Client: The target is antibiotic biosynthesis monooxygenase from Mycobacteriaceae.

Target sequence: MSVTVMLELRFKPESVAEAREVFVRELAKTRGFKGANVIDVLVDEDDEAHWIIYEVWETVADDEAYRAFRAGDGKITDLPPLLAAPPVKTRYITTDV

Starting binder: VSEEILDRFAEAAAKGEEEIEREMDRVGDEEEAIMAAEFLIAFLPDEEARRLARVLRRWLRRR

Folding the sequences together gives this model.
């Protein structure tokens, strides 16, 4: 079963340009992972420093393998200094409504 | 938040709650420890993220 992840990011206003560079680099890696079916960056139209990384993974296991990468060798250590608030990640399943 | 703190917290999250608590106590700046923990909660695998979140909540209540 596919899963949808929304990673909410709130950047310092002065750091948005650098955030773009970091995420261009890092999402290229993310898009190469097995099961990374959708990887989109959504920007709040009223606040360019407020983003949602919208991800659809083919399975929970694929998402978990990616998270294991980001916990280890793939840590994005130049991201925390750019943030005005801690990131918030939520994972969803699709339902019939 | 330094790369070293992120590495120590991530390693501790894989080991257990007691190790996480020890590493958080070692950080001199409370705001830095909170940011490092919250950042990793968003990126760690489920079990490790939940473990870190539980410890963070307990640690905050003691402050």
């Amino acid at each position: 079963m596919s899963v949808t992840v929304m990673l909410e990011l709130r950047f310092k206003p002065e750091s948005v340009a650098e955030a773009r560079e970091v995420f261009v680099r890092e999402l290229a890696k993310t898009r190469g992972f097995k099961g990374a079916n959708v990887i989109d960056v959504l920007v709040d139209e009223d606040d360019e420093a407020h983003w949602i990384i919208y991800e659809v993974w083919e399975t929970v296991a694929d998402d978990e393998a990616y998270r294991a990468f980001r916990a280890g060798d793939g840590k994005i250590t130049d991201l925390p200094p750019l943030l005005a608030a801690p990131p918030v990640k939520t994972r969803y399943i699709t339902t019939d409504v | 938040v330094s790369e070293e703190i992120l590495d120590r917290f991530a390693e501790a999250a894989a080991k257990g709650e007691e190790e996480i608590e020890r590493e958080m106590d070692r950080v001199g700046d409370e705001e830095e420890a909170i940011m490092a923990a919250e950042f990793l909660i968003a990126f760690l695998p489920d079990e490790e993220a939940r473990r870190l979140a539980r410890v963070l909540r307990r640690w905050l209540r003691r402050r």

Consultant: All structures and outcomes here are computed, so statements about binding describe the predicted quality of the interface and rest on no experiment.

Client: The first candidate combines L6E, A10L and A42Y in the binder. How does it fare?

Consultant: It is strongly disfavored by the calculation. In the starting binder, L6 of helix 1 rests on target K75 and T77, A10 grazes target A71 and K75, and A42 of helix 3 sits against target P87. The mutant cannot be placed reliably, and the blame cannot be divided among three simultaneous mutations. The starting design remains the reference, the best so far.

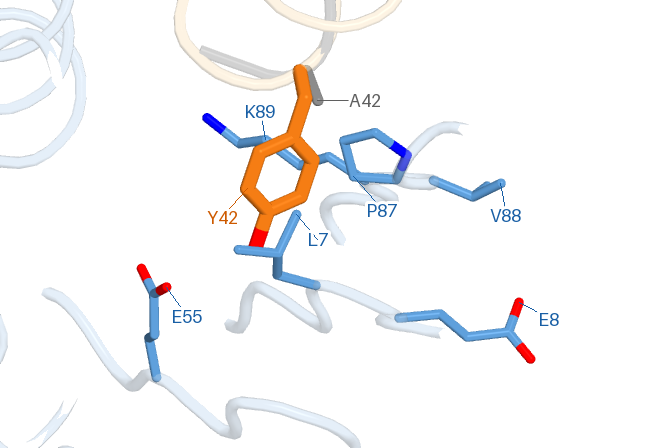
Binder A42Y is overlaid on the earlier pose near target L7, P87 and K89, with the old side chain gray, the new one orange and target residues blue. Here and below, any dashes link polar atoms that lie close in one sampled model; the description keeps to bonds found in a majority of the models.

Client: What about M35F, in the binder's helix 3?

Consultant: It gives a better predicted binder and becomes the reference. Methionine touches only target P86, whereas phenylalanine covers L83, A85 and P86, so the broad ring probably suits this nonpolar loop surface. Elsewhere, binder I41 gains a backbone hydrogen bond to target R67, while binder F43 and L44 lose their packing against target R70 and A71, respectively.

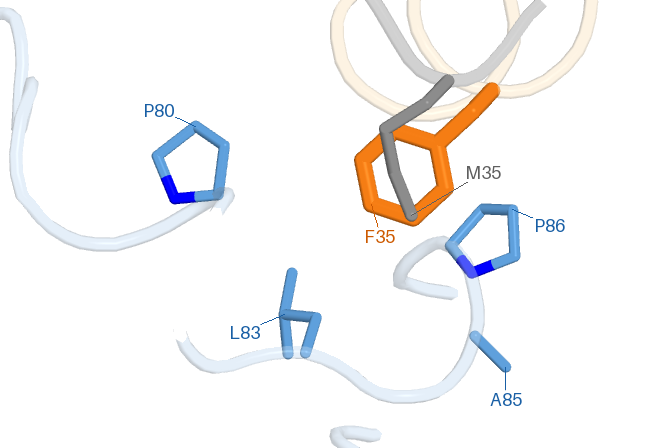
Binder M35F is shown with target P80, L83, A85 and P86.

Client: With F35 in place, what does E38Y do, one turn along the helix?

Consultant: The calculation disfavors it. Tyrosine lies against target P86 just as glutamate does, finding no new partner. Meanwhile binder F43 loses target L7, and binder P45 loses target A68. The larger side chain may shift the helix enough to loosen its neighbors.

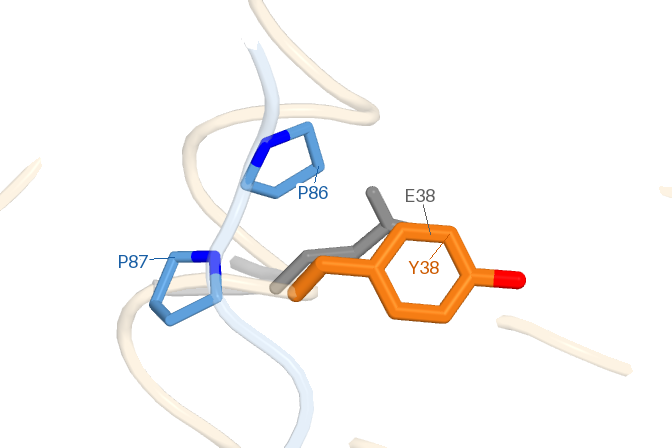
Binder E38Y is shown with target P86 and P87.

Client: And A42W, further along the same helix?

Consultant: That is a far poorer predicted binder. Alanine's methyl group fits against target P87, but with tryptophan no dependable arrangement of the complex emerges. The helix probably passes too close to the target here to accommodate a double ring.

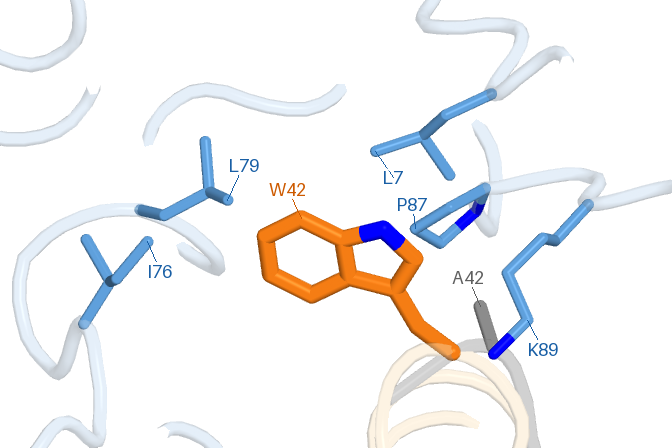
Binder A42W appears among target L7, I76, L79, P87 and K89.

Client: How does F39G, also in helix 3, compare?

Consultant: It is heavily disfavored by the calculation. Binder F39 nestles among target L79, P80, L83 and P87, and the glycine candidate has no convincing placement. Removing the ring presumably strips away central hydrophobic packing, and glycine may also weaken the helix.

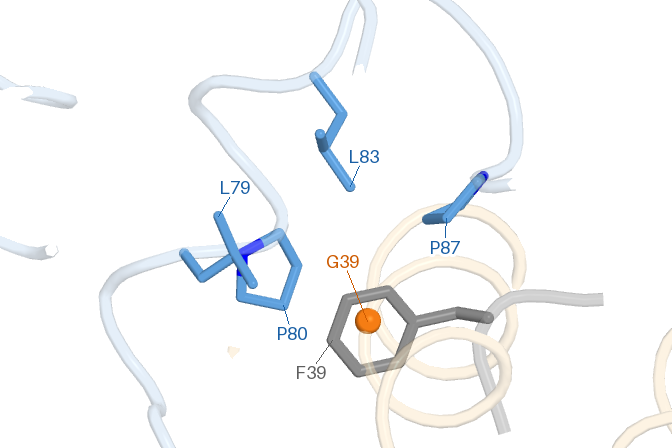
Binder F39G is shown with target L79, P80, L83 and P87.

Client: What happens with F43Y, at the end of that helix?

Consultant: The result is a poorer predicted binder. Phenylalanine contacts target L7 and L79. Tyrosine instead lies against target R70 and K75 and hydrogen bonds to the backbone of R70 and I76. The hydroxyl seems to draw the ring toward polar partners, in an arrangement that fits less well despite the new bonds.

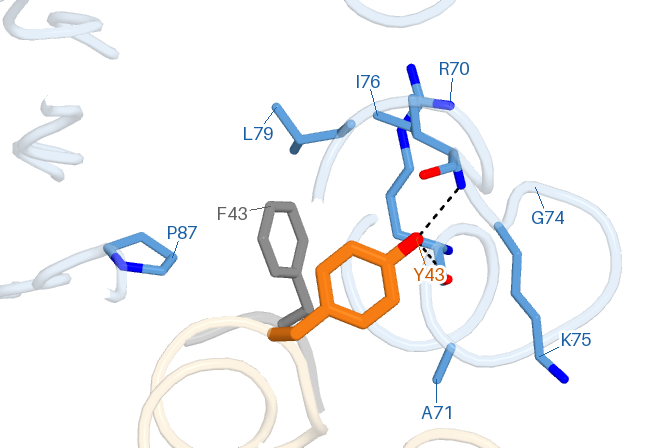
Binder F43Y appears near target R70, K75, I76 and L79.

Client: And F43D at the same position?

Consultant: The calculation disfavors it by a wide margin. In place of the packing against target L7 and L79, there is no trustworthy model of the complex. A likely reason is that aspartate would have to give up water around its charge to sit beside those leucines.

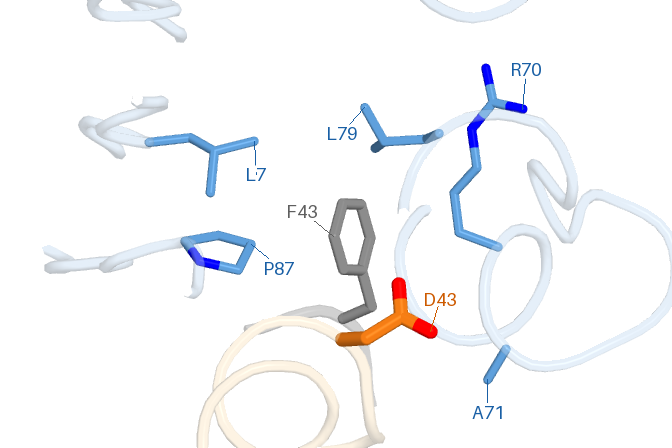
Binder F43D is shown with target L7, R70, A71, L79 and P87.

Client: Returning to binder position 35, what does F35Y do?

Consultant: It makes a poorer predicted binder. Tyrosine keeps target P86 and hydrogen bonds to the backbone of P80, but gives up L83 and A85. Binder V1 picks up target P80, while binder I41 loses its bond to target R67 and binder D46 eases away from target E64. Satisfying the hydroxyl apparently costs more in nonpolar coverage than it returns.

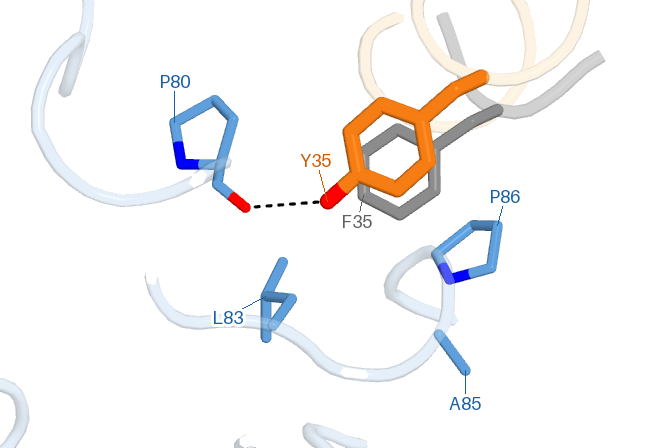
Binder F35Y appears beside target P80, L83, A85 and P86.

Client: How does the candidate with A42S come out?

Consultant: It is disfavored by the calculation. Serine retains alanine's contact with target P87 and adds a hydrogen bond to that residue's backbone, but binder F43 loses target L7. Even a small polar group may be awkward in this close fit, and serine also supports helices less well than alanine.

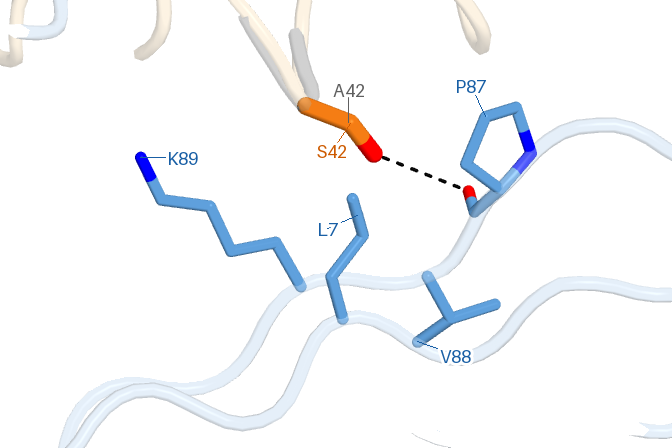
Binder A42S is shown with target L7, P87, V88 and K89.

Client: What about A42L?

Consultant: Leucine yields a much poorer predicted binder. Where alanine sits neatly on target P87, this candidate finds no reliable position. Since leucine is nonpolar and well suited to helices, size is the likeliest problem, in agreement with the tryptophan result.

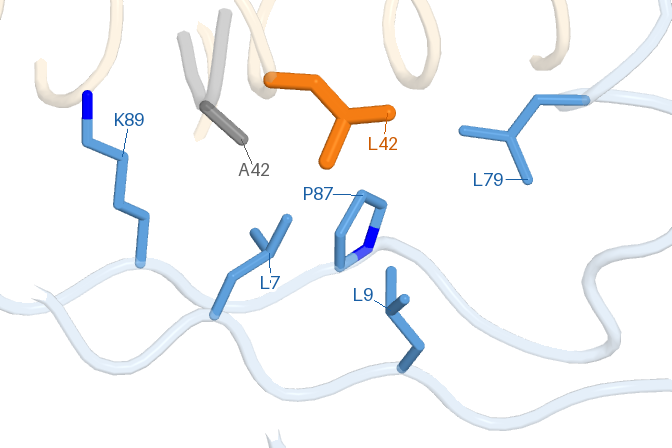
Binder A42L appears among target L7, L9, L79, P87 and K89.

Client: How does F43M fare?

Consultant: It is favored by the calculation, so the reference now carries F35 and M43. Phenylalanine's packing against target L7 and L79 disappears, and methionine only brushes target R67. The contacts do not explain the gain, although a flexible nonpolar side chain might let the rest of the helix settle more comfortably.

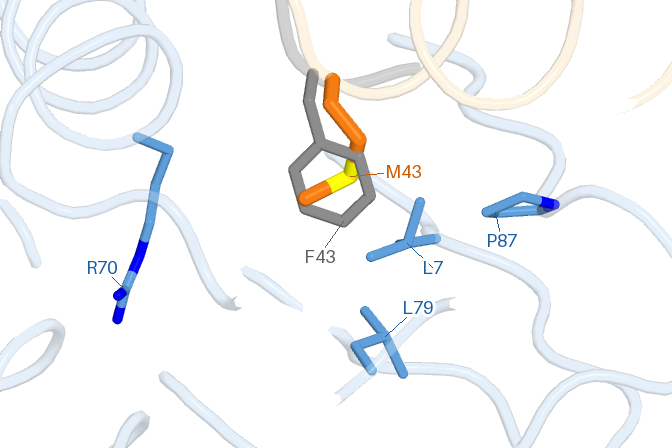
Binder F43M is shown with target L7, R70, L79 and P87.

Client: And the same exchange one turn earlier, F39M?

Consultant: This one is a far poorer predicted binder. The ring spans target L79, P80, L83 and P87, and with methionine the binder cannot be docked with any certainty. Taken with the glycine result, this suggests the site needs the breadth and rigidity of a ring as well as nonpolar character.

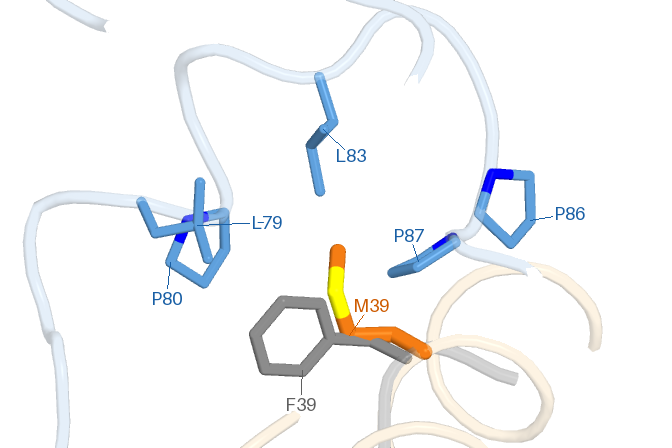
Binder F39M appears near target L79, P80, L83, P86 and P87.

Client: The next candidate combines A33V, F39Y and L44V. What is the outcome?

Consultant: The calculation favors it, and all three mutations join the reference. Binder Y39 keeps the same target partners as phenylalanine: L79, P80, L83 and P87. Binder V44, in the loop after helix 3, touches target A71, as leucine does in the preceding reference. Position 33 in helix 3 has no consistent contact before or after. A potentially repulsive approach between binder R50 and target R91 also disappears, which may help, but no single mutation can take the credit.

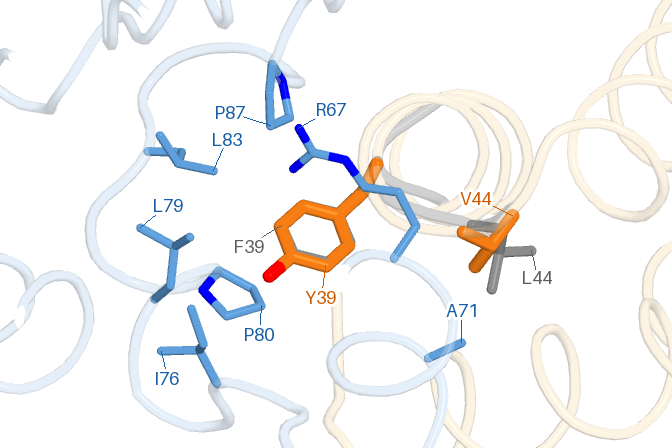
Binder F39Y and L44V are shown with target A71, L79, P80, L83 and P87.

Client: On that background, what does M43V do?

Consultant: The calculation rates it about level, so M43 stays. Methionine here skims target R67, R70, A71 and I76, while valine skims only R67 and R70. Neither packs firmly, which may be why these two nonpolar side chains are nearly interchangeable.

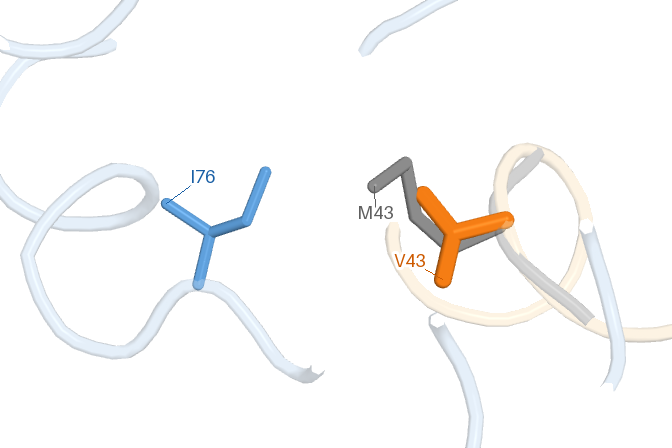
Binder M43V is shown beside target I76.

Client: What about R26E, in the binder's helix 2?

Consultant: Predicted binding is essentially unchanged, and the reference keeps R26. Neither arginine nor glutamate makes a lasting contact with the target, so the charge reversal probably lies too far from the interface to matter.

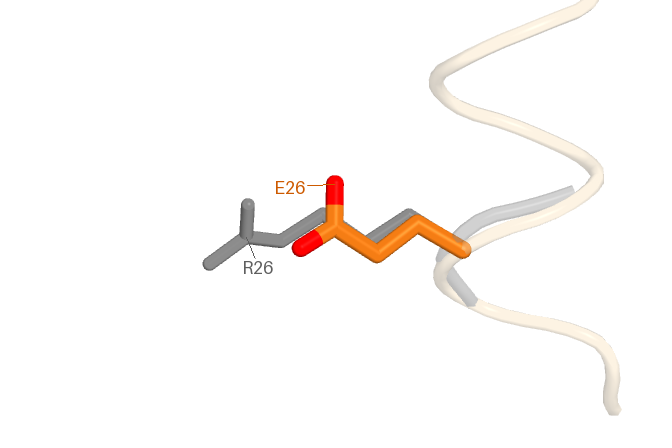
Binder R26E is shown with no target residue close enough to draw.

Client: And D46S, at the start of helix 4?

Consultant: It is neither favored nor disfavored by the calculation, and D46 is retained. Aspartate forms a salt bridge with target R91 and a backbone hydrogen bond to target E64, but also lies against E64's like charge. Serine keeps the backbone bond and adds another hydrogen bond to E64, while binder A42 gains a backbone bond to target K89. These bonds and the relieved repulsion plausibly offset the lost salt bridge.

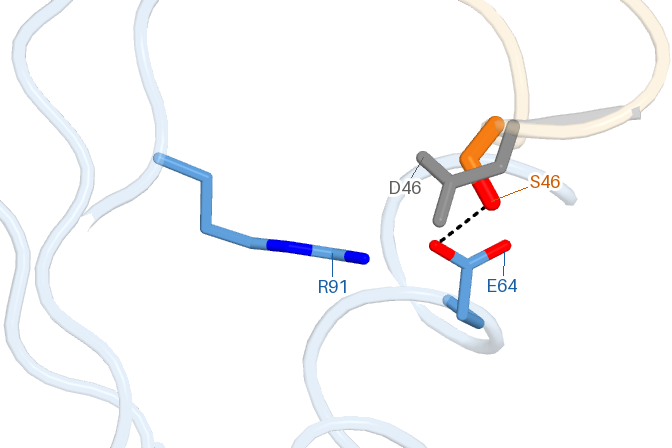
Binder D46S appears with target E64 and R91.

Client: How does F35D compare with the reference?

Consultant: It is a much poorer predicted binder. Phenylalanine covers target L83, A85 and P86, whereas aspartate holds no stable contact, and binder D46 also loses its packing against target E64. A short, charged side chain appears to offer nothing to this nonpolar patch.

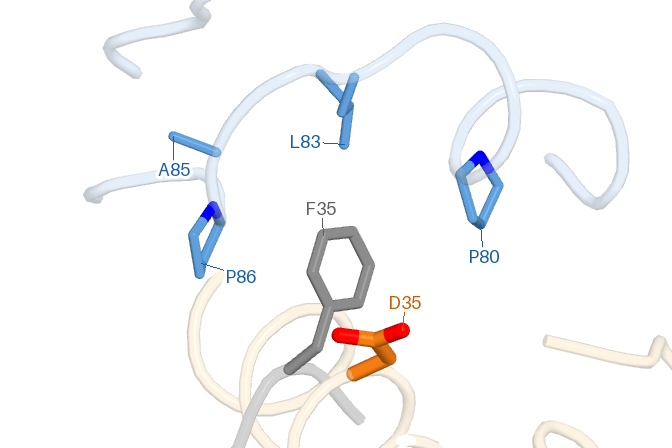
Binder F35D is shown with target P80, L83, A85 and P86.

Client: What happens with E3D, E38K and D46H together?

Consultant: The combination is disfavored by the calculation. In binder helix 1, E3 rests on target T77, which the shorter aspartate hardly reaches. Binder K38 keeps glutamate's contact with target P86. Binder H46 retains the backbone bond to target E64 but trades the salt bridge with target R91 for simple packing. Either reduced contact, or the charge reversal at 38, could contribute, and their effects cannot be separated.

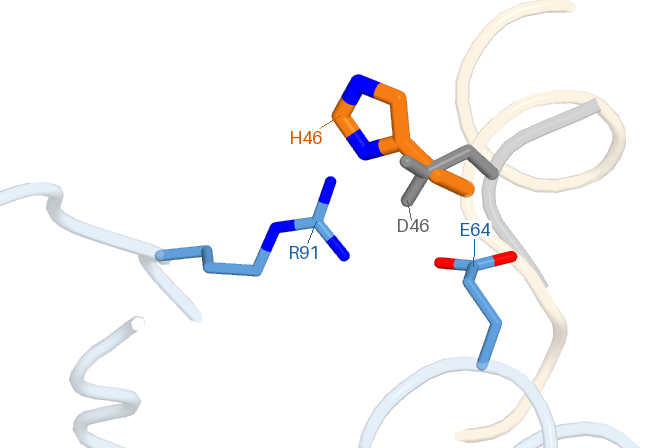
Binder D46H appears with target E64 and R91.

Client: Which design is best overall?

Consultant: The one carrying A33V, M35F, F39Y, F43M and L44V. It is a far better predicted binder than the start, and its interface is modelled with confidence.

Final binder: VSEEILDRFAEAAAKGEEEIEREMDRVGDEEEVIFAAEYLIAMVPDEEARRLARVLRRWLRRR

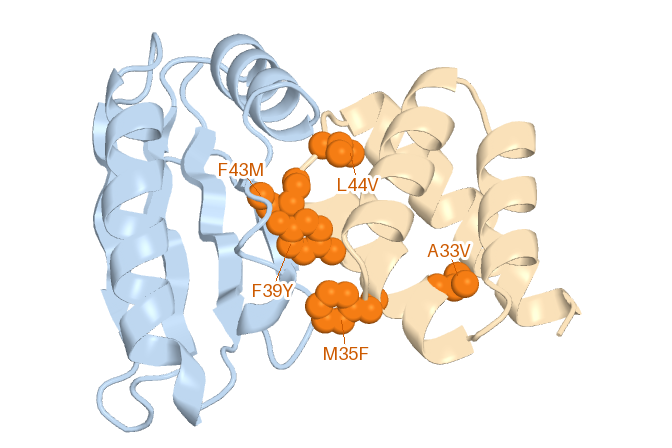
The whole final complex shows the target in pale blue and the binder in pale orange, with side chains that differ from the start as orange spheres.

Client: So what does this target want from a binder?

Consultant: The predictions favor a helix laid closely against the nonpolar loop surface formed by target L79, P80, L83, A85, P86 and P87, with binder positions 35, 39 and 42 carrying the interface. Position 35 does best with phenylalanine, ahead of methionine, tyrosine and especially aspartate. Position 39 appears to need an aromatic ring, either phenylalanine or tyrosine. Position 42 favors alanine, with serine poorer and bulky residues far poorer.

Around that core, binder position 43 does best with methionine or valine, and glutamate is preferred to tyrosine at 38. At the edges, binder E3 and L6 meet target T77 and P80, binder D7 pairs with target K75, and binder V44 and P45 rest on the target helix bearing R67, A68 and A71, though none of these binder positions is varied alone. Binder position 46 accepts aspartate or serine, both keeping the backbone bond to target E64.

The predictions argue against bulk at binder position 42, loss of the ring at 39, and negative charge at 35 or 43. They also disfavor adding a hydroxyl at 35, 42 or 43, even though each gains hydrogen bonding to the target's backbone.